# Designing a minibinder for Cu-Zn superoxide dismutase

A phenylalanine sits between a glycine and an aspartate in a loop of our target, Cu-Zn superoxide dismutase, setting an oily ring beside a negative charge. What should a 63-residue minibinder offer such a surface?

Target: MKTLATLLAVAATALAQHGLHSTCELAPDAEGGPDGVSGTLDFLQKTERDPVHVTGAVYGLTPGKHGFHIHSAGVVGADCSSAGGHFNPDGFDHGAPTSDFRHVGDLGNIDADLNGTAVVDIMDTTISLYDLERNITGRAVVVHALEDDLGLGGDEGSLATGNAGARVACCTITERGF

Starting binder: QQNLMKEAQKVLSGISDDEGKKEEIRKFMKKYQKMLRKSKDPEEKAELKSVMFELLRMKYALQ

In silico complex, binder last:
Amino acid sequence: MKTLATLLAVAATALAQHGLHSTCELAPDAEGGPDGVSGTLDFLQKTERDPVHVTGAVYGLTPGKHGFHIHSAGVVGADCSSAGGHFNPDGFDHGAPTSDFRHVGDLGNIDADLNGTAVVDIMDTTISLYDLERNITGRAVVVHALEDDLGLGGDEGSLATGNAGARVACCTITERGF
Amino acid sequence: QQNLMKEAQKVLSGISDDEGKKEEIRKFMKKYQKMLRKSKDPEEKAELKSVMFELLRMKYALQ
């Protein structure tokens, strides 16, 4: 049974080295999202105690900062409004990624260059692919038209959404198969 | 601070199911975050954060 024991050991080692992986293929909002917005995002978490590494790129954005959030529900029919509100299982106000008490989905801004490309490289300790309460798989990424004020705008909109405006693109976060 | 935690624990002790407890903790978190936002006293802020972290830990310990 040496071969079986070897296969089990290799599988366990491979899982420990790779962690859990999810992906999200951005598409424009059906209700007037810019036609050229696209991108693929990857979420990797090596262990339950490690940050989630969010990587990828978003294309077709207006130059500048765009709110970038996890919303509570998956997308239905390319309708970004179907994703619901920010993923907020803990009941906090909207905040920056570095805030102690934020929406779990509060990933801040991505920054599109003059060509409309935003490179995404975020290490976040609040979202999870392991934890049941903070798990983002099956939920949505939403890219917003405007800059997220990170909860610092001084009004109710800031504490709710960061005043990031319309939802221009979204995707459902799905587990990446082996 | 101790009064806030004692009040929360008293309400939670009257709830028999974990989902009910989670929802009450969420309501306390919203209330306390509002207080934290309005506070101008660093020691009051630190104490509110301490209570909020403890309640959050309790929520994650529930099934």

All structures and binding outcomes here are computed, not measured. Each mutant is made from, and compared with, the best design so far: the baseline. The starting binder has no reliably modelled placement on the target.

## M35A and Q63N

Is this mutant predicted to be a weaker or stronger partner?

Result: Stronger, and both mutations join the baseline. The binder now settles into place. Its terminal N63 hydrogen-bonds to target D131 and rests against target E133, while A35, in binder helix 2, makes no lasting contact. The shorter amide may suit this acidic patch, but either mutation could be responsible.

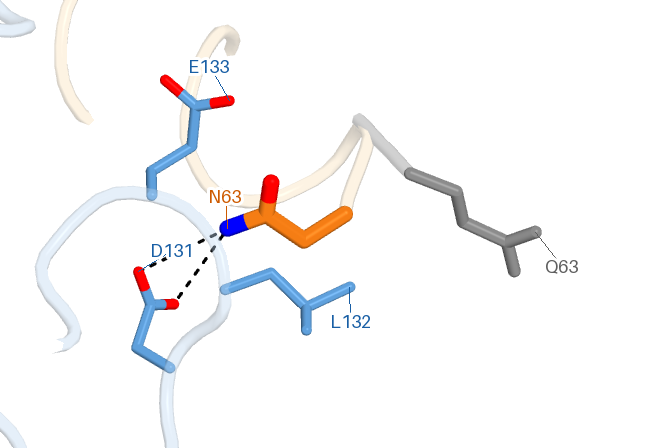
Q63N near target D131, L132 and E133, with the old binder overlaid on the new pose (old side chain gray, new orange, target residues blue). Dashes in these pictures mark polar contacts in a single prediction; only those that persist from model to model count as bonds in the text.

## M29V and M52Y

What happens to predicted affinity when these mutations are introduced?

Result: It falls sharply, and the model no longer places the binder reliably. In the baseline, M29 in helix 2 and M52 in helix 3 both lie against target F92, and M52 also meets target F101. Valine may be too short, or tyrosine too bulky, for this hydrophobic cluster.

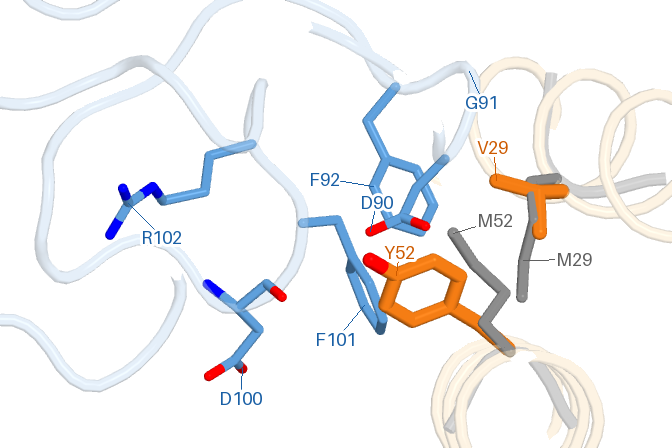
M29V and M52Y overlaid on the baseline pose near target F92 and F101.

## K22N and K30L

True or false: this pair is expected to favor binding.

Result: False; it is expected to disfavor binding strongly, and the pose becomes uncertain. In helix 2, K22 forms a salt bridge with target E133, whereas K30 only grazes target G91. Losing two positive charges plausibly hurts against an acidic surface.

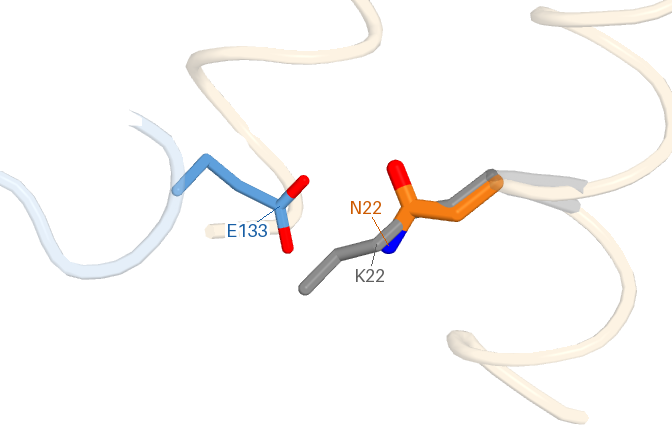
K22N overlaid on the baseline pose beside target E133.

## F53K and N63Q

How does this mutant compare with the baseline in predicted affinity?

Result: It falls short, with no dependable pose. Binder F53, in helix 3, lies against target D100 and F101. Lysine could complement the aspartate but has no ring to offer the phenylalanine. Restoring Q63 may also disturb the hydrogen bond to target D131.

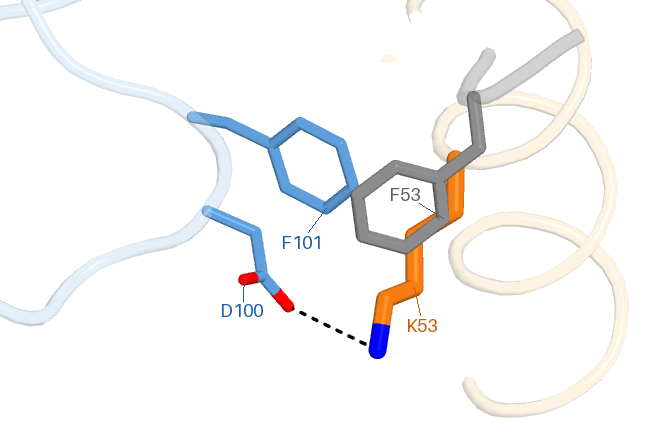
F53K beside target D100 and F101.

## R26Y and Y60Q

Is this pair predicted to enhance affinity, reduce it or leave it alone?

Result: Reduce it. In helix 2, R26 hydrogen-bonds to the backbone of target P89, whereas Y26 simply leans on target G91. In helix 3, Y60 hydrogen-bonds to target D90 and covers D90, E133 and R134; the smaller Q60 only brushes the last two. The binder also loses its K22 and K59 salt bridges and N63's contact with target E133, suggesting that this whole edge loosens.

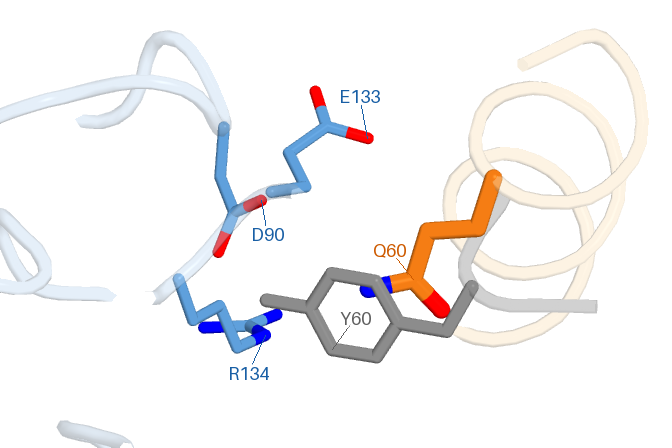
Y60Q among target D90, E133 and R134.

## M52R and F53L

Does the model make this mutant a weaker or stronger partner?

Result: Much weaker, with no settled placement. Arginine brings a charge to where M52 meets target F92 and F101, which is probably costly. Leucine keeps position 53 hydrophobic but gives up the ring beside target F101.

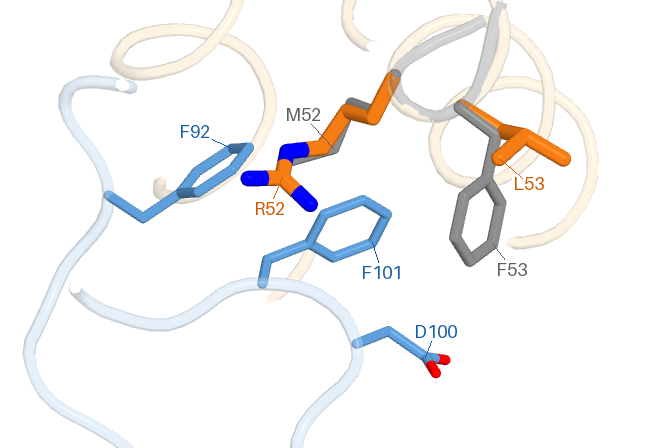
M52R and F53L overlaid on the baseline pose near target F92, D100 and F101.

## L56V and Y60I

What do these mutations do to computed affinity?

Result: It falls, and the pose is unresolved. Binder L56 reaches from helix 3 to target D90 and F92, a distance valine may not span. Isoleucine cannot make Y60's hydrogen bond to target D90. Both new residues also branch near the backbone, which generally suits helices less well.

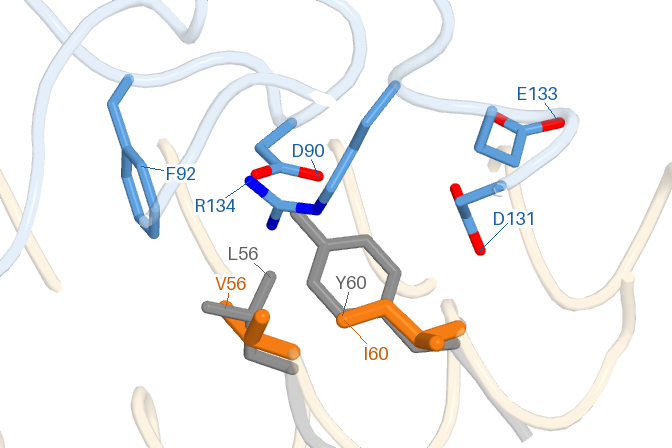
L56V and Y60I near target D90, F92, E133 and R134.

## M29K and M52I

True or false: these mutations should help binding in the model.

Result: False; predicted binding suffers badly, and no clear pose emerges. Lysine puts a charge where M29 touches target F92. Isoleucine keeps position 52 hydrophobic but changes its shape, and the two effects cannot be separated.

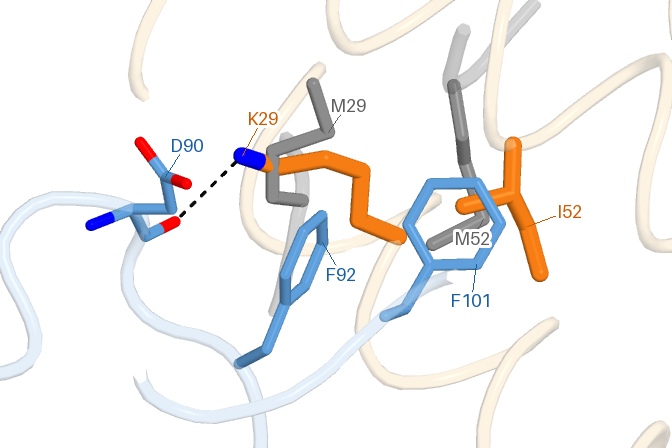
M29K and M52I near target D90, F92 and F101.

## M29F and M52I

How does this mutant's expected affinity measure up?

Result: It falls far short of the baseline, again without a reliable pose. Phenylalanine keeps position 29 oily, but its rigid ring may fit beside target F92 less easily than flexible methionine. M52I again clouds the interpretation.

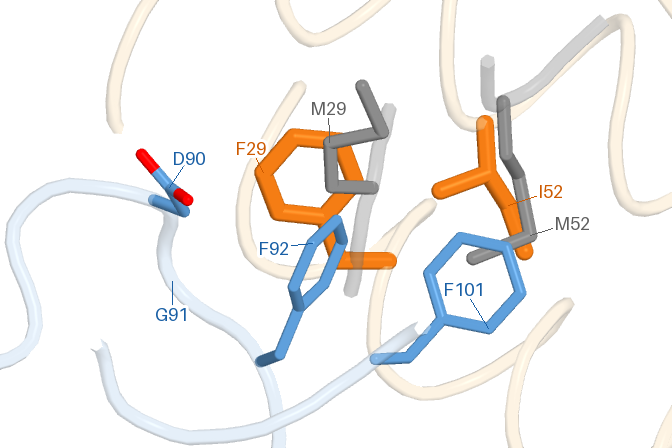
M29F and M52I near target G91, F92 and F101.

## M52I and K59L

Would you classify the predicted effect on affinity as enhancing, reducing or neutral?

Result: Reducing, and the placement is uncertain. From helix 3, binder K59 forms salt bridges with both target D90 and E133. Leucine can form neither, a plausible cause whatever I52 contributes.

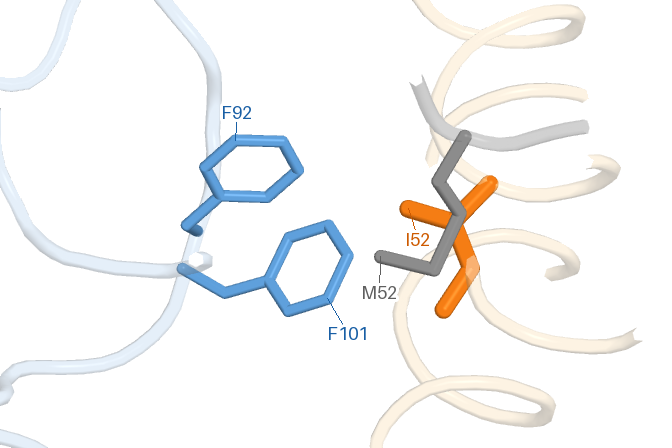
M52I beside target F92 and F101.

## Q33M and N63R

Is a weaker or stronger partner predicted here?

Result: A much weaker one, lacking a dependable pose. Binder Q33, in helix 2, nestles against target F92 and D93 and hydrogen-bonds to the backbone of D93 and F101. Methionine is similar in size but lacks the amide for those bonds. Arginine's charge suits target D131, yet it may be too long to replace N63.

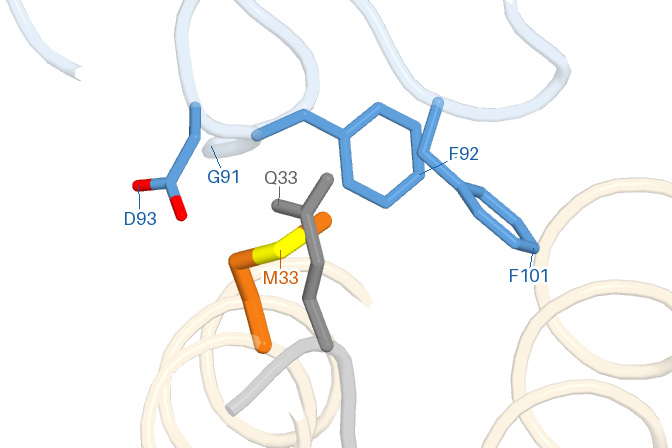
Q33M among target F92, D93 and F101.

## Q33H and F53I

Which way does modelled affinity move with this pair?

Result: Steeply down, with the pose unresolved. Histidine can hydrogen-bond, but its ring may not reproduce Q33's reach to two stretches of target backbone. Isoleucine also removes the aromatic contact with target F101.

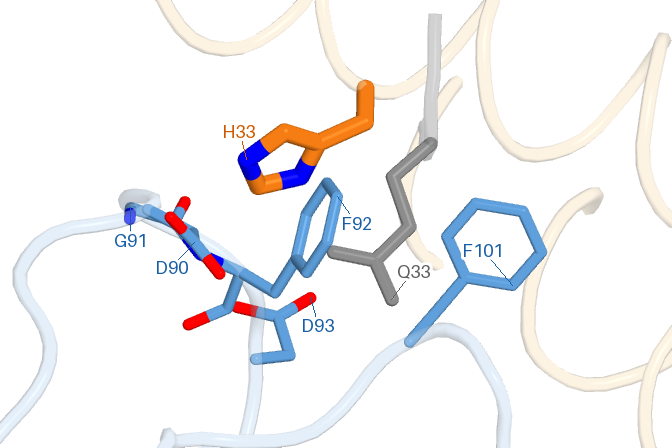
Q33H near target F92, D93 and F101.

## R37L and M52A

True or false: the prediction favors this mutant over the baseline.

Result: False; it is heavily disfavored and cannot be placed reliably. Binder R37, in helix 2, forms a salt bridge with target D93 and touches target L159. Leucine gives up that charge, while alanine probably leaves a gap where M52 meets the target's phenylalanines.

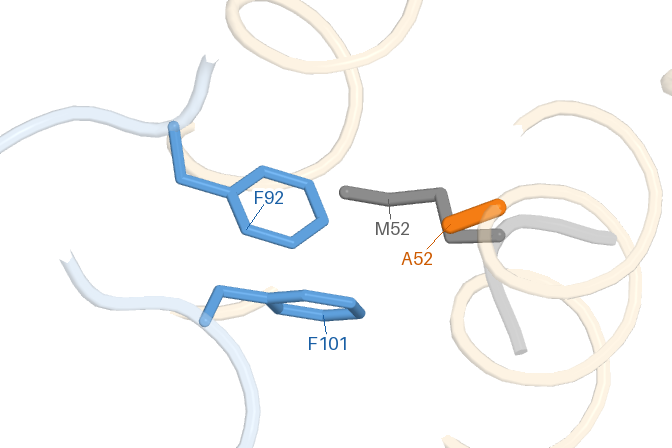
M52A beside target F92 and F101.

## K34R and M52I

Where does this mutant stand against the baseline in predicted affinity?

Result: It far outperforms the baseline, and both mutations are carried forward. In helix 2, K34 has no lasting target contact, but R34 forms salt bridges with target D93 and E156 and touches L159. Arginine's broad charged tip plausibly helps it span two acids. I52 retains the contacts with target F92 and F101, so isoleucine is acceptable here, though neither mutation is tested alone.

Nearby, binder K30 gains contact with target F92, and Q33 with F101. Binder R37 trades target D93 and L159 for a hydrogen bond to the H94 backbone, and K22 loses its salt bridge.

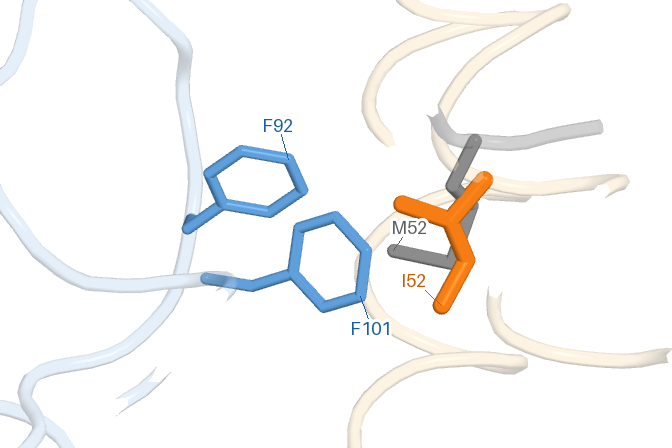
M52I next to target F92 and F101.

## L48I and F53Y

Are these mutations expected to be affinity-enhancing, affinity-reducing or neutral?

Result: Affinity-enhancing, and both are kept. In helix 3, position 48 has no lasting target contact before or after, and Y53 meets target F101 just as F53 does. These contacts do not explain the gain.

A small shift in the pose may contribute: binder R26 and M29 gain contact with target D90, and R26 hydrogen-bonds to the P89 backbone. Meanwhile, binder K30 and L56 leave target F92, and R37 loses its bond to H94.

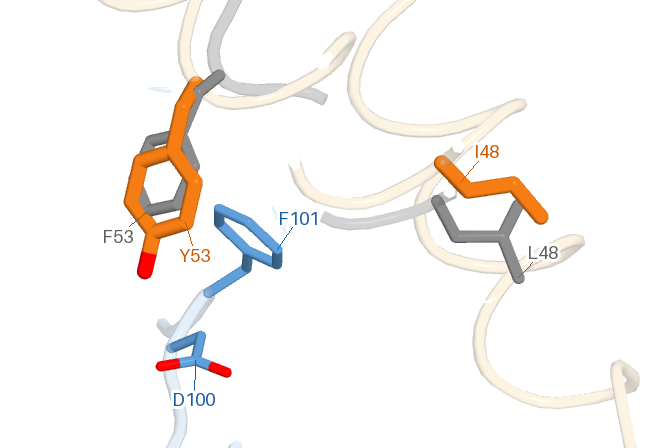
L48I and F53Y, with target D100 and F101.

## What the target wants

The best design carries K34R, M35A, L48I, M52I, F53Y and Q63N. It has a confidently modelled interface and is predicted to bind far better than the start.

Final binder: QQNLMKEAQKVLSGISDDEGKKEEIRKFMKKYQRALRKSKDPEEKAEIKSVIYELLRMKYALN

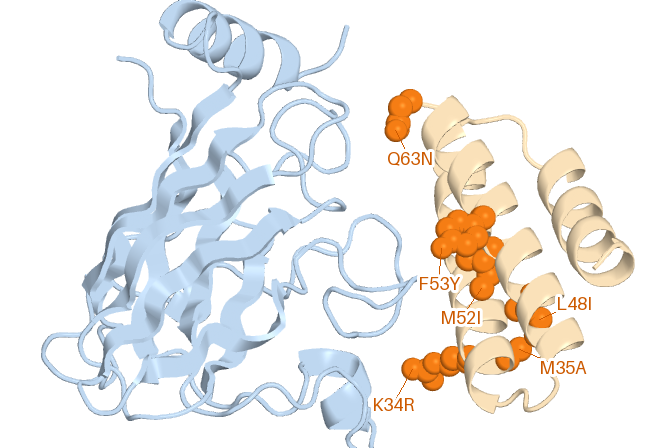
The final complex, with the target pale blue, the binder pale orange and side chains that differ from the start as orange spheres.

Because the mutations come in pairs, lessons about single positions are inferences. The predictions favor hydrophobic cover for target F92 and F101, supplied by binder M29, L36, I52 and an aromatic ring at 53.

Around this core, they favor positive charges facing the target's acids. In the final model, binder K30, R34 and R37 all pair with target D93, R34 also with E156, K49 with D100, and K59 with D90 and E133.

They also favor well-placed hydrogen bonds: binder Q33 and R26 to the target backbone, Y60 to target D90 and R134, and N63 to target E133. Binder L56 adds contact with target D90.

The predictions argue against placing charges at 29, 52 or 53, shrinking 56 or 60, replacing the glutamine at 33, and stripping positive charge from the rim.